# Side-chain swaps in a minibinder against the toxin RelE

The target was the addiction module toxin RelE from Burkholderiales.

Target sequence: MYFLTEIKVSDFSDAGAVAAQGRFKVVSPCADAKRRDSAKVFEAVKGLQGNDQRQALLGLKMLLKLAQLGKPFNQLVDKKTVHEAFDSFYCDVTKKNETVWRYRHGDIRILFYYAADKVVLLTHTLPKRTDKLSAKDINQAKQAVVDFLTASRTAAGLQWIE

Starting minibinder sequence: GETINEELKRKLKKLKSLHQELLDIGDPESPEFKEKVKELEEVMGSDLDDEEDNFTPEEDDKFQKLVELAIDIIAGPSEEMLERAKKKYKEILS

Structure prediction before any mutation:
Amino acid sequence: MYFLTEIKVSDFSDAGAVAAQGRFKVVSPCADAKRRDSAKVFEAVKGLQGNDQRQALLGLKMLLKLAQLGKPFNQLVDKKTVHEAFDSFYCDVTKKNETVWRYRHGDIRILFYYAADKVVLLTHTLPKRTDKLSAKDINQAKQAVVDFLTASRTAAGLQWIE
Amino acid sequence: GETINEELKRKLKKLKSLHQELLDIGDPESPEFKEKVKELEEVMGSDLDDEEDNFTPEEDDKFQKLVELAIDIIAGPSEEMLERAKKKYKEILS
Repeated sequence: MYFLTEIKVSDFSDAGAVAAQGRFKVVSPCADAKRRDSAKVFEAVKGLQGNDQRQALLGLKMLLKLAQLGKPFNQLVDKKTVHEAFDSFYCDVTKKNETVWRYRHGDIRILFYYAADKVVLLTHTLPKRTDKLSAKDINQAKQAVVDFLTASRTAAGLQWIE
Repeated sequence: GETINEELKRKLKKLKSLHQELLDIGDPESPEFKEKVKELEEVMGSDLDDEEDNFTPEEDDKFQKLVELAIDIIAGPSEEMLERAKKKYKEILS
């Protein structure tokens, strides 16, 4: 079982959210099948302190606003803001290369994957401490994508929370 | 370096100018407004390398806020949205 929840602008902003028809649906894996507040993206933000946490919340709000425009983010903003997070990797599940992308907001990087059916999977959020992602961060992002793609092979493999 | 910083500053200046023009037109149904929204989308998406960020903290803050405002305008211009955008634009210019 792979548990997912949709992340909405209302999770991070009091500003009026635009209902997205034909827009990207931004999703996060959940650790707990019973609670959407166990979403990995919320846990990552809660684990940040001070300005890093504030920048992560602002960055997620901006990413969700980009999702409302209905085009791949890398076609909407410059490479300073969105580009490939690391070299594409071969995925045994799909038998092809898969790409994880990075959205940058100030000192925060949000890693994401374009999935089928206008879904954007958030893999994790981290502060920008160096120019390079660690091998651990890279492997974590790859595993999140592999787990999602594995579960999506069956109709019952993905379980939506709320 | 210096060339990349000049590109960033040029993009910031273009964003400011396009926002001002859109607010001056003020009618989201007019052909002039719609054409300017296309220009705003094009400028927002114009390439900048992910090189060393030479923006001052103030410039970076203004850049991020102008990008957010551009997204709001592109997503669905309305009279209500433009009234909020005018307030936000004044705040950004300080």

All structures and changes in binding described here were computed, not measured.

## Round 1: L48N and D49P

The starting design was the first parent, the best design so far on which swaps were made. Its loop residue L48 packed against target D78 and made a backbone hydrogen bond with K80, while D49 only grazed K80. Swapping in N48 and P49 was a predicted regression from the parent.

N48 scarcely reached D78, P49 made no lasting contact, and binder G45 and D50 lost hydrogen bonds to target L76 and H83. A smaller, polar side chain beside a rigid proline may have unsettled the loop.

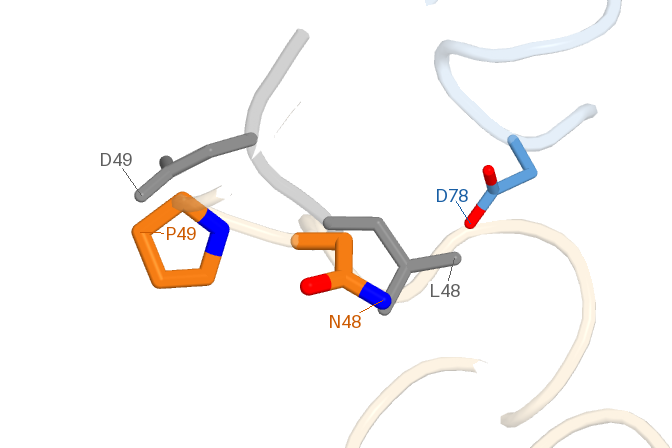
L48N and D49P near target D78, with the old binder overlaid on the new pose, old side chains in gray, new ones in orange and target residues in blue. These views use one predicted model apiece and draw its polar contacts as dashes; only those that persist from model to model count as bonds in the text.

## Round 2: G45D, D47R and I71A

Binder G45, in helix 2, shared a backbone hydrogen bond with target L76, and D47 brushed D78 and K79. I71, in helix 3, lay against target M62, K65, L66 and L69. Modeling suggested that the three swaps cost the binder much of its affinity.

The variant could not be placed reliably. Alanine would leave the largely hydrophobic patch under I71 uncovered, although either charged swap could also have contributed.

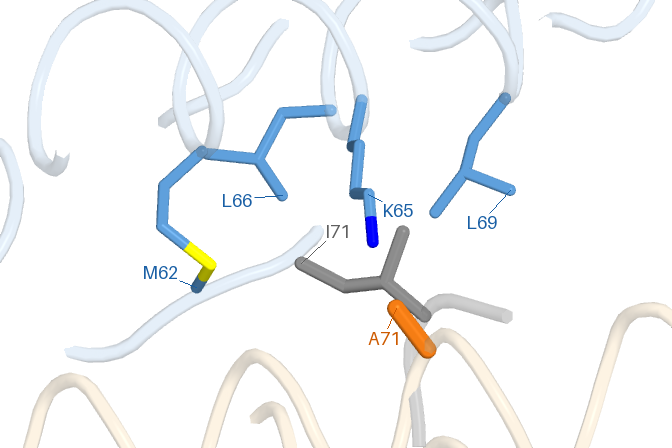
I71A beside target M62, K65, L66 and L69, with the variant overlaid on the earlier pose.

## Round 3: K11S, D50F and Q64F

Binder K11, in helix 1, formed a salt bridge with target D78. D50 bridged to R102, packed against K80 and H83 and hydrogen-bonded to H83, while Q64, in helix 3, rested on H105. Together, the swaps were expected to weaken binding.

No dependable pose emerged. Removing charged partners and adding phenylalanines probably suited this polar surface poorly.

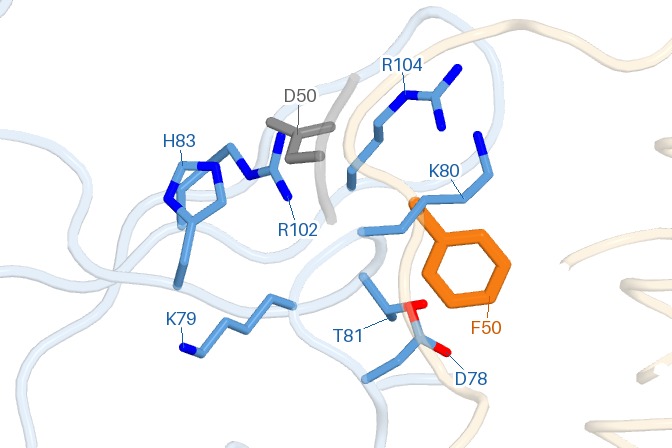
D50F near target K80, H83 and R102, with the variant overlaid on the earlier pose.

## Round 4: S46L, D53F and F63L

Binder S46 and F63 lay at the margin of target D78, and loop residue D53 paired with the charge of K80. The triple swap marked a large predicted step back from the parent.

Its placement was uncertain. Loss of the D53 salt bridge was a plausible cause, but could not be separated from the other changes.

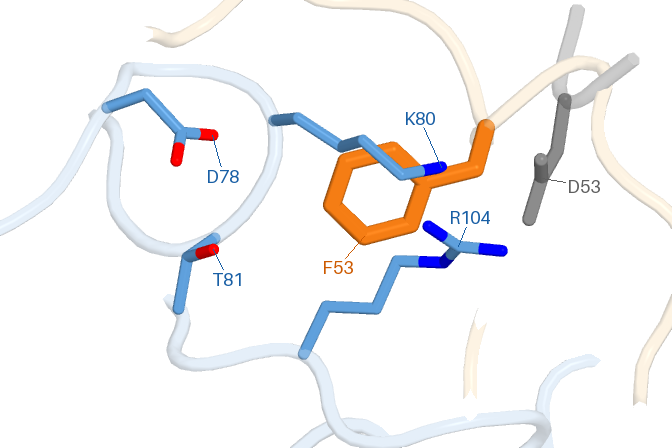
D53F near target D78, K80 and R104, with the variant overlaid on the earlier pose.

## Round 5: E52D, F63Y and A75I

Binder E52 had no persistent target contact. In helix 3, F63 skimmed target D78 and A75 skimmed L69. Modeling indicated that the binder gained affinity with these swaps, and the variant became the parent.

Y63 hydrogen-bonded to D78 and packed against K80, I75 covered K65 and L69, and D52 just reached K80. The pose shifted, bringing binder F55 onto K80 and D60 into salt bridges with K80 and R104, while E41, M44 and L48 gave up contacts. The added hydroxyl and the larger aliphatic side chain both plausibly helped.

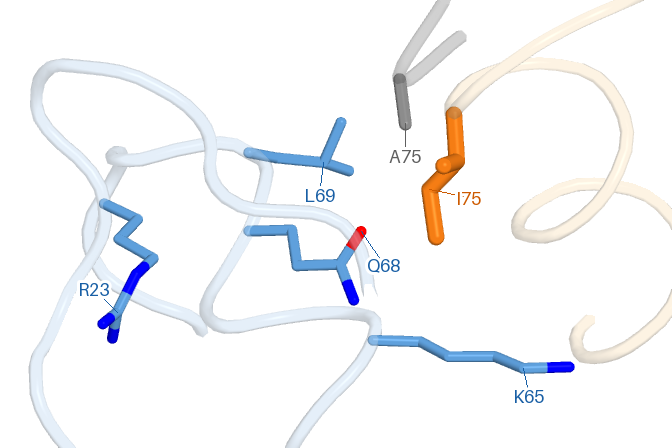
A75I beside target K65, Q68 and L69.

## Round 6: E41K and F55L

Binder E41, in helix 2, now barely reached target K71, and loop residue F55 leaned on K80. The two swaps were predicted to weaken binding.

In a shifted pose, K41 packed against target L76 and V77 and hydrogen-bonded to the N74 backbone, but L55 found no stable partner. Binder K11 lost its salt bridge to D78, and D60 approached the like charge of target D107. These costs apparently outweighed the new contacts.

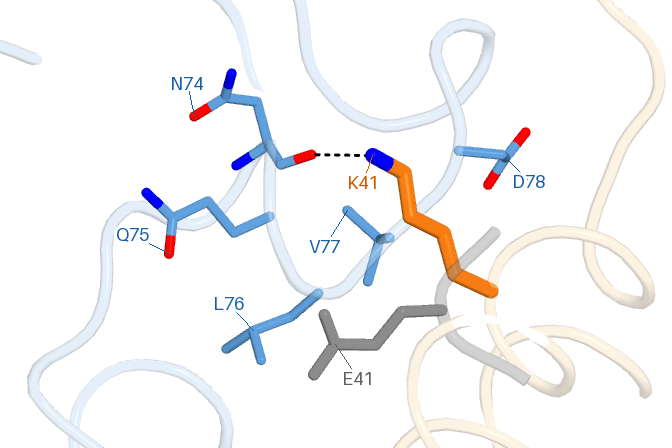
E41K near target N74, L76 and V77, with the old binder overlaid on the new pose.

## Round 7: M44S and I75F

Binder M44, in helix 2, packed against target V77, and I75 against K65 and L69. In the predictions, this pair of swaps fell far behind the parent.

S44 hydrogen-bonded to the target's L76 backbone, while F75 lay against V18 and Q68 instead. Binder L48 also came off D78. The ring may have been too bulky for the site isoleucine had occupied, and serine offered little nonpolar surface.

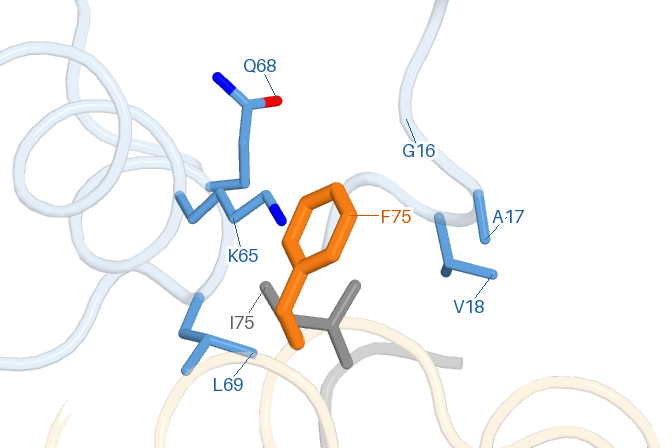
I75F among target V18, K65, Q68 and L69.

## Round 8: Y63N and I75Y

Binder Y63 hydrogen-bonded to target D78 and rested on K80, while I75 covered K65 and L69. On their replacement, the modeled affinity dropped sharply.

The complex had no trustworthy arrangement. Asparagine was probably too short to stand in for tyrosine, and a second aromatic residue at position 75 had now accompanied a large loss.

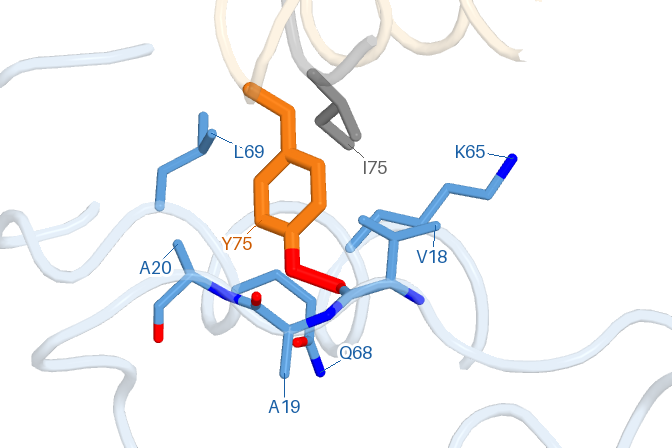
I75Y near target V18, K65, Q68 and L69.

## Round 9: Q64Y and I71K

Binder Q64 packed against target H105 and hydrogen-bonded to both H105 and the G106 backbone. I71 sat on M62, K65 and L66. The swaps were expected to weaken binding greatly.

No pose was well supported. Lysine would bring a positive charge onto a hydrophobic patch beside target K65, and tyrosine was unlikely to reproduce the amide's hydrogen bonds.

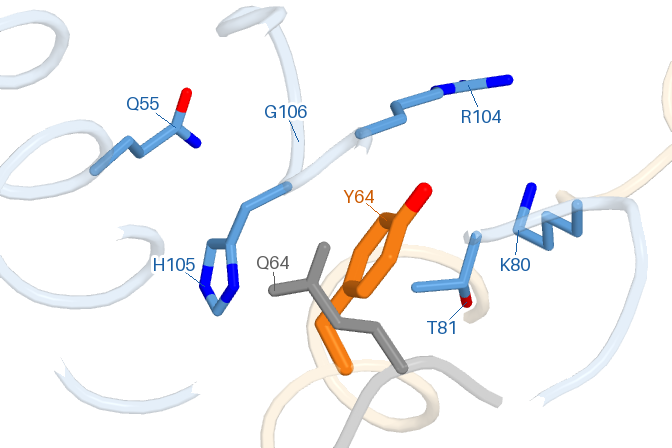
Q64Y near target R104, H105 and G106.

## Round 10: D52A and Q64G

Binder D52 only brushed target K80, whereas Q64 engaged H105 and G106. Changing both produced a large computed regression from the parent.

The binding mode was again unresolved. Q64G seemed the likelier cause, since glycine removes the whole side chain and tends to destabilize helices, but it was not tested alone.

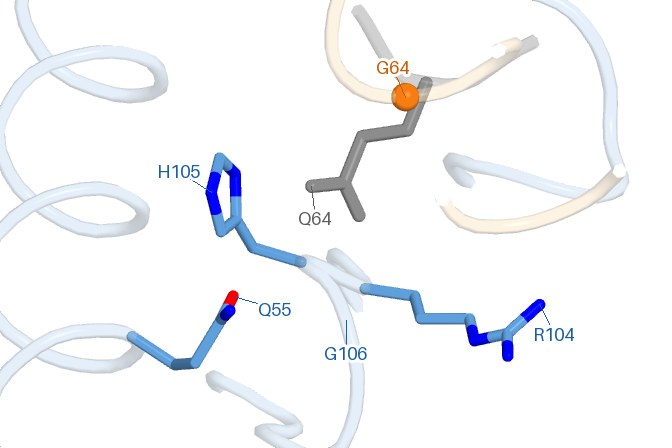
Q64G near target H105 and G106.

## Round 11: Q64V and I71Y

These swaps altered the helix 3 residues that met target H105 and G106 (Q64) and M62, K65 and L66 (I71). Modeling pointed to a steep loss of affinity.

V64 still touched H105 but made no hydrogen bonds, and binder E68 also lost its bond to H105. Y71 spread over M62, L66, L69 and L76 and hydrogen-bonded to the L76 backbone. Its wider reach apparently could not offset the polar contacts lost, or itself strained the fit.

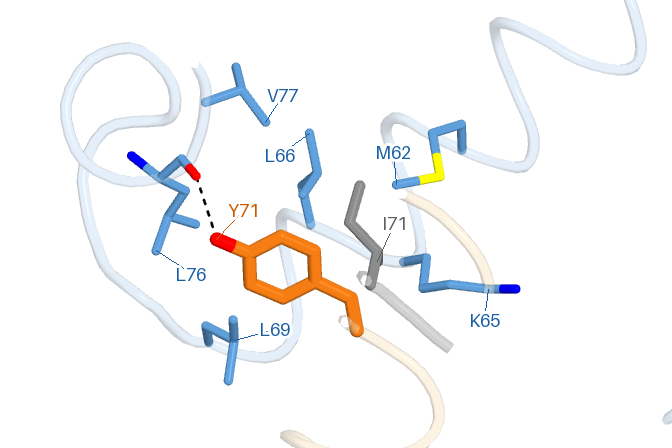
I71Y among target M62, L66, L69 and L76.

## Round 12: L48Y and I75V

Binder L48 packed against target D78 and K80, and I75 against K65 and L69. The pair was predicted to strengthen binding and was carried forward.

Y48 lay along D78, K79 and K80, with hydrogen bonds from its own backbone to K79 and to the backbone of K80. Binder D47 also engaged D78 and K79. Because V75 kept the contacts of isoleucine, the better-seated loop was the more likely source of the gain.

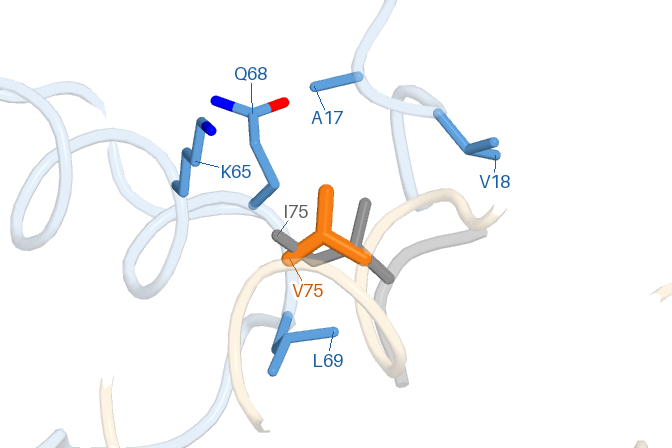
I75V beside target K65, Q68 and L69.

## Round 13: E41W and S46T

In the new parent, binder E41 once more formed a salt bridge with target K71, and S46 grazed D78. The swaps amounted to a large predicted setback.

W41 hardly touched target L76, and T46 remained marginal to D78. The pose moved, breaking the backbone bond between binder G45 and L76 along with the contacts of D47. Tryptophan seemed to surrender a charge pair without finding a surface to cover.

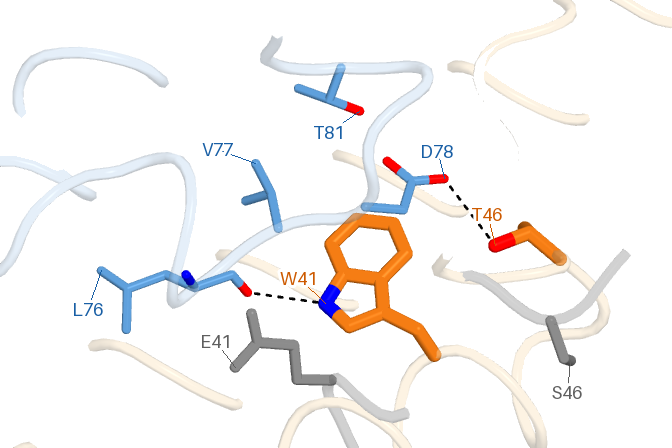
E41W and S46T near target L76, V77 and D78, with the old binder overlaid on the new pose.

## Round 14: M44I and G45A

At the end of helix 2, binder M44 rested on target V77 and G45 made its backbone bond with L76. Modeling suggested a gain in affinity, and this variant replaced the parent.

I44 formed a backbone hydrogen bond with D78, and A45 packed against L76. Binder E68 gained a hydrogen bond to target Y103, although D47 no longer packed on D78. Alanine's methyl group and its preference for helices may have seated this segment more firmly.

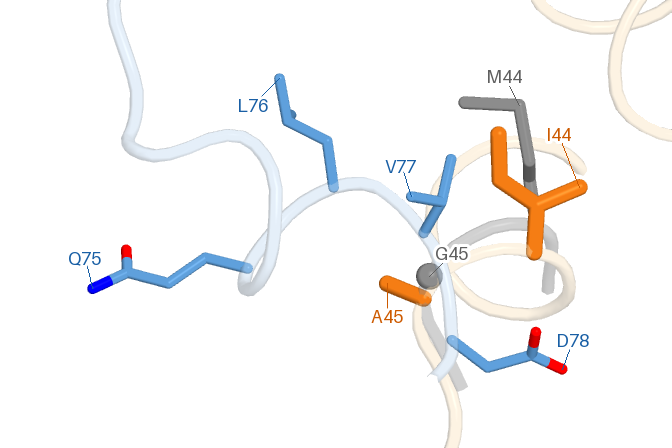
G45A and M44I beside target L76, V77 and D78.

## Round 15: N5S and F55Y

Binder N5, near the amino terminus, had no regular target contact, and F55 lay on target K80. The expected effect of the swaps was weaker binding.

S5 likewise made no contact and Y55 stayed on K80, but binder Y48 lost its packing against D78. The contacts offered no clear explanation beyond that indirect change.

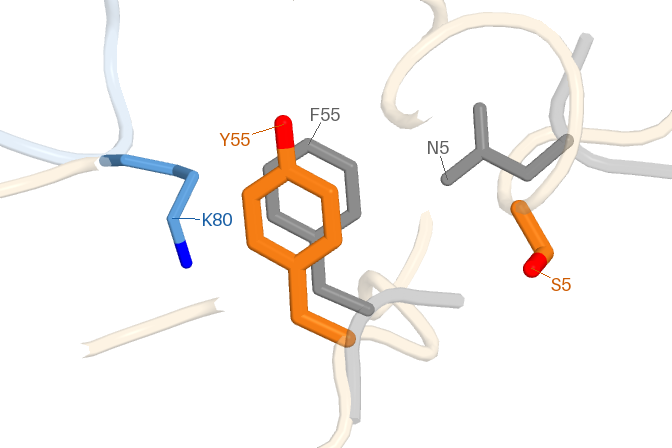
F55Y and N5S, shown with target K80.

## Round 16: Y48L and V75I

Binder Y48 spanned target D78 to K80, and V75 covered K65 and L69. Restoring their earlier identities was a predicted regression from the parent.

L48 retained only K80, whereas I75 matched the contacts of valine. Binder A45 came off L76, and E68 lost its bond to Y103. This again pointed to tyrosine at position 48, although the two positions had changed together both times.

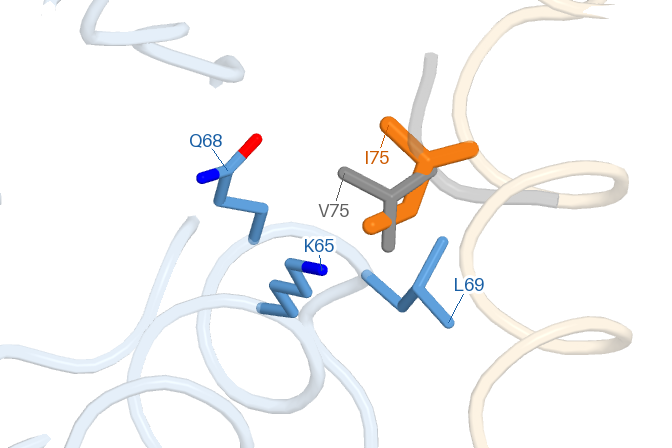
V75I beside target K65, Q68 and L69.

## The best design and what the target favored

The best design came from round 14 and carried M44I, G45A, L48Y, E52D, F63Y and A75V. It was predicted to bind far better than the starting design, with a confidently modeled interface.

Final sequence: GETINEELKRKLKKLKSLHQELLDIGDPESPEFKEKVKELEEVIASDYDDEDDNFTPEEDDKYQKLVELAIDIIVGPSEEMLERAKKKYKEILS

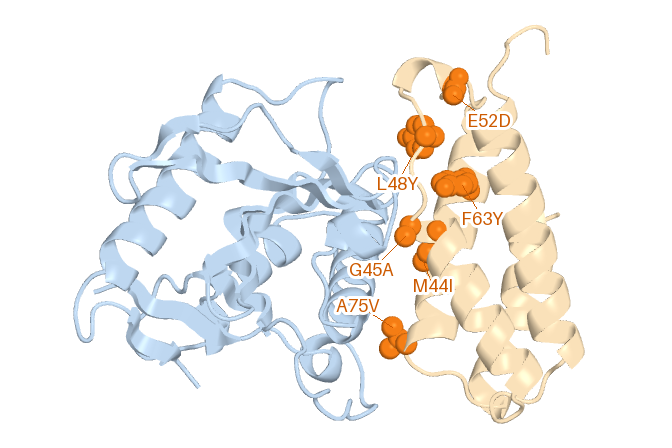
The final complex, with the target in pale blue, the binder in pale orange and side chains that differ from the start as orange spheres.

On the target's helical patch of M62, K65, L66 and L69, the predictions favored aliphatic binder residues: I71, I74 and valine or isoleucine at 75, with D72 pairing with target K65. Beside this patch, they favored Q64 and E68 as hydrogen-bonding partners for target Y103, H105 and G106.

Along the target loop from L76 to K80, they favored binder I44 and A45 for a close approach, and aromatic Y48, F55 and Y63 for packing, with the Y63 side chain also bonding to D78. Complementary charges surrounded these: binder K11 for target D78, D50 for K79, D53 for K80, and D60 for K80 and R104.

Since swaps were always combined, the cautions remain inferences. The predictions disfavored replacing Q64 or I71, placing an aromatic ring at 75, shrinking the side chains at 48, 55 or 63, and exchanging interfacial acidic residues for bulky hydrophobic ones.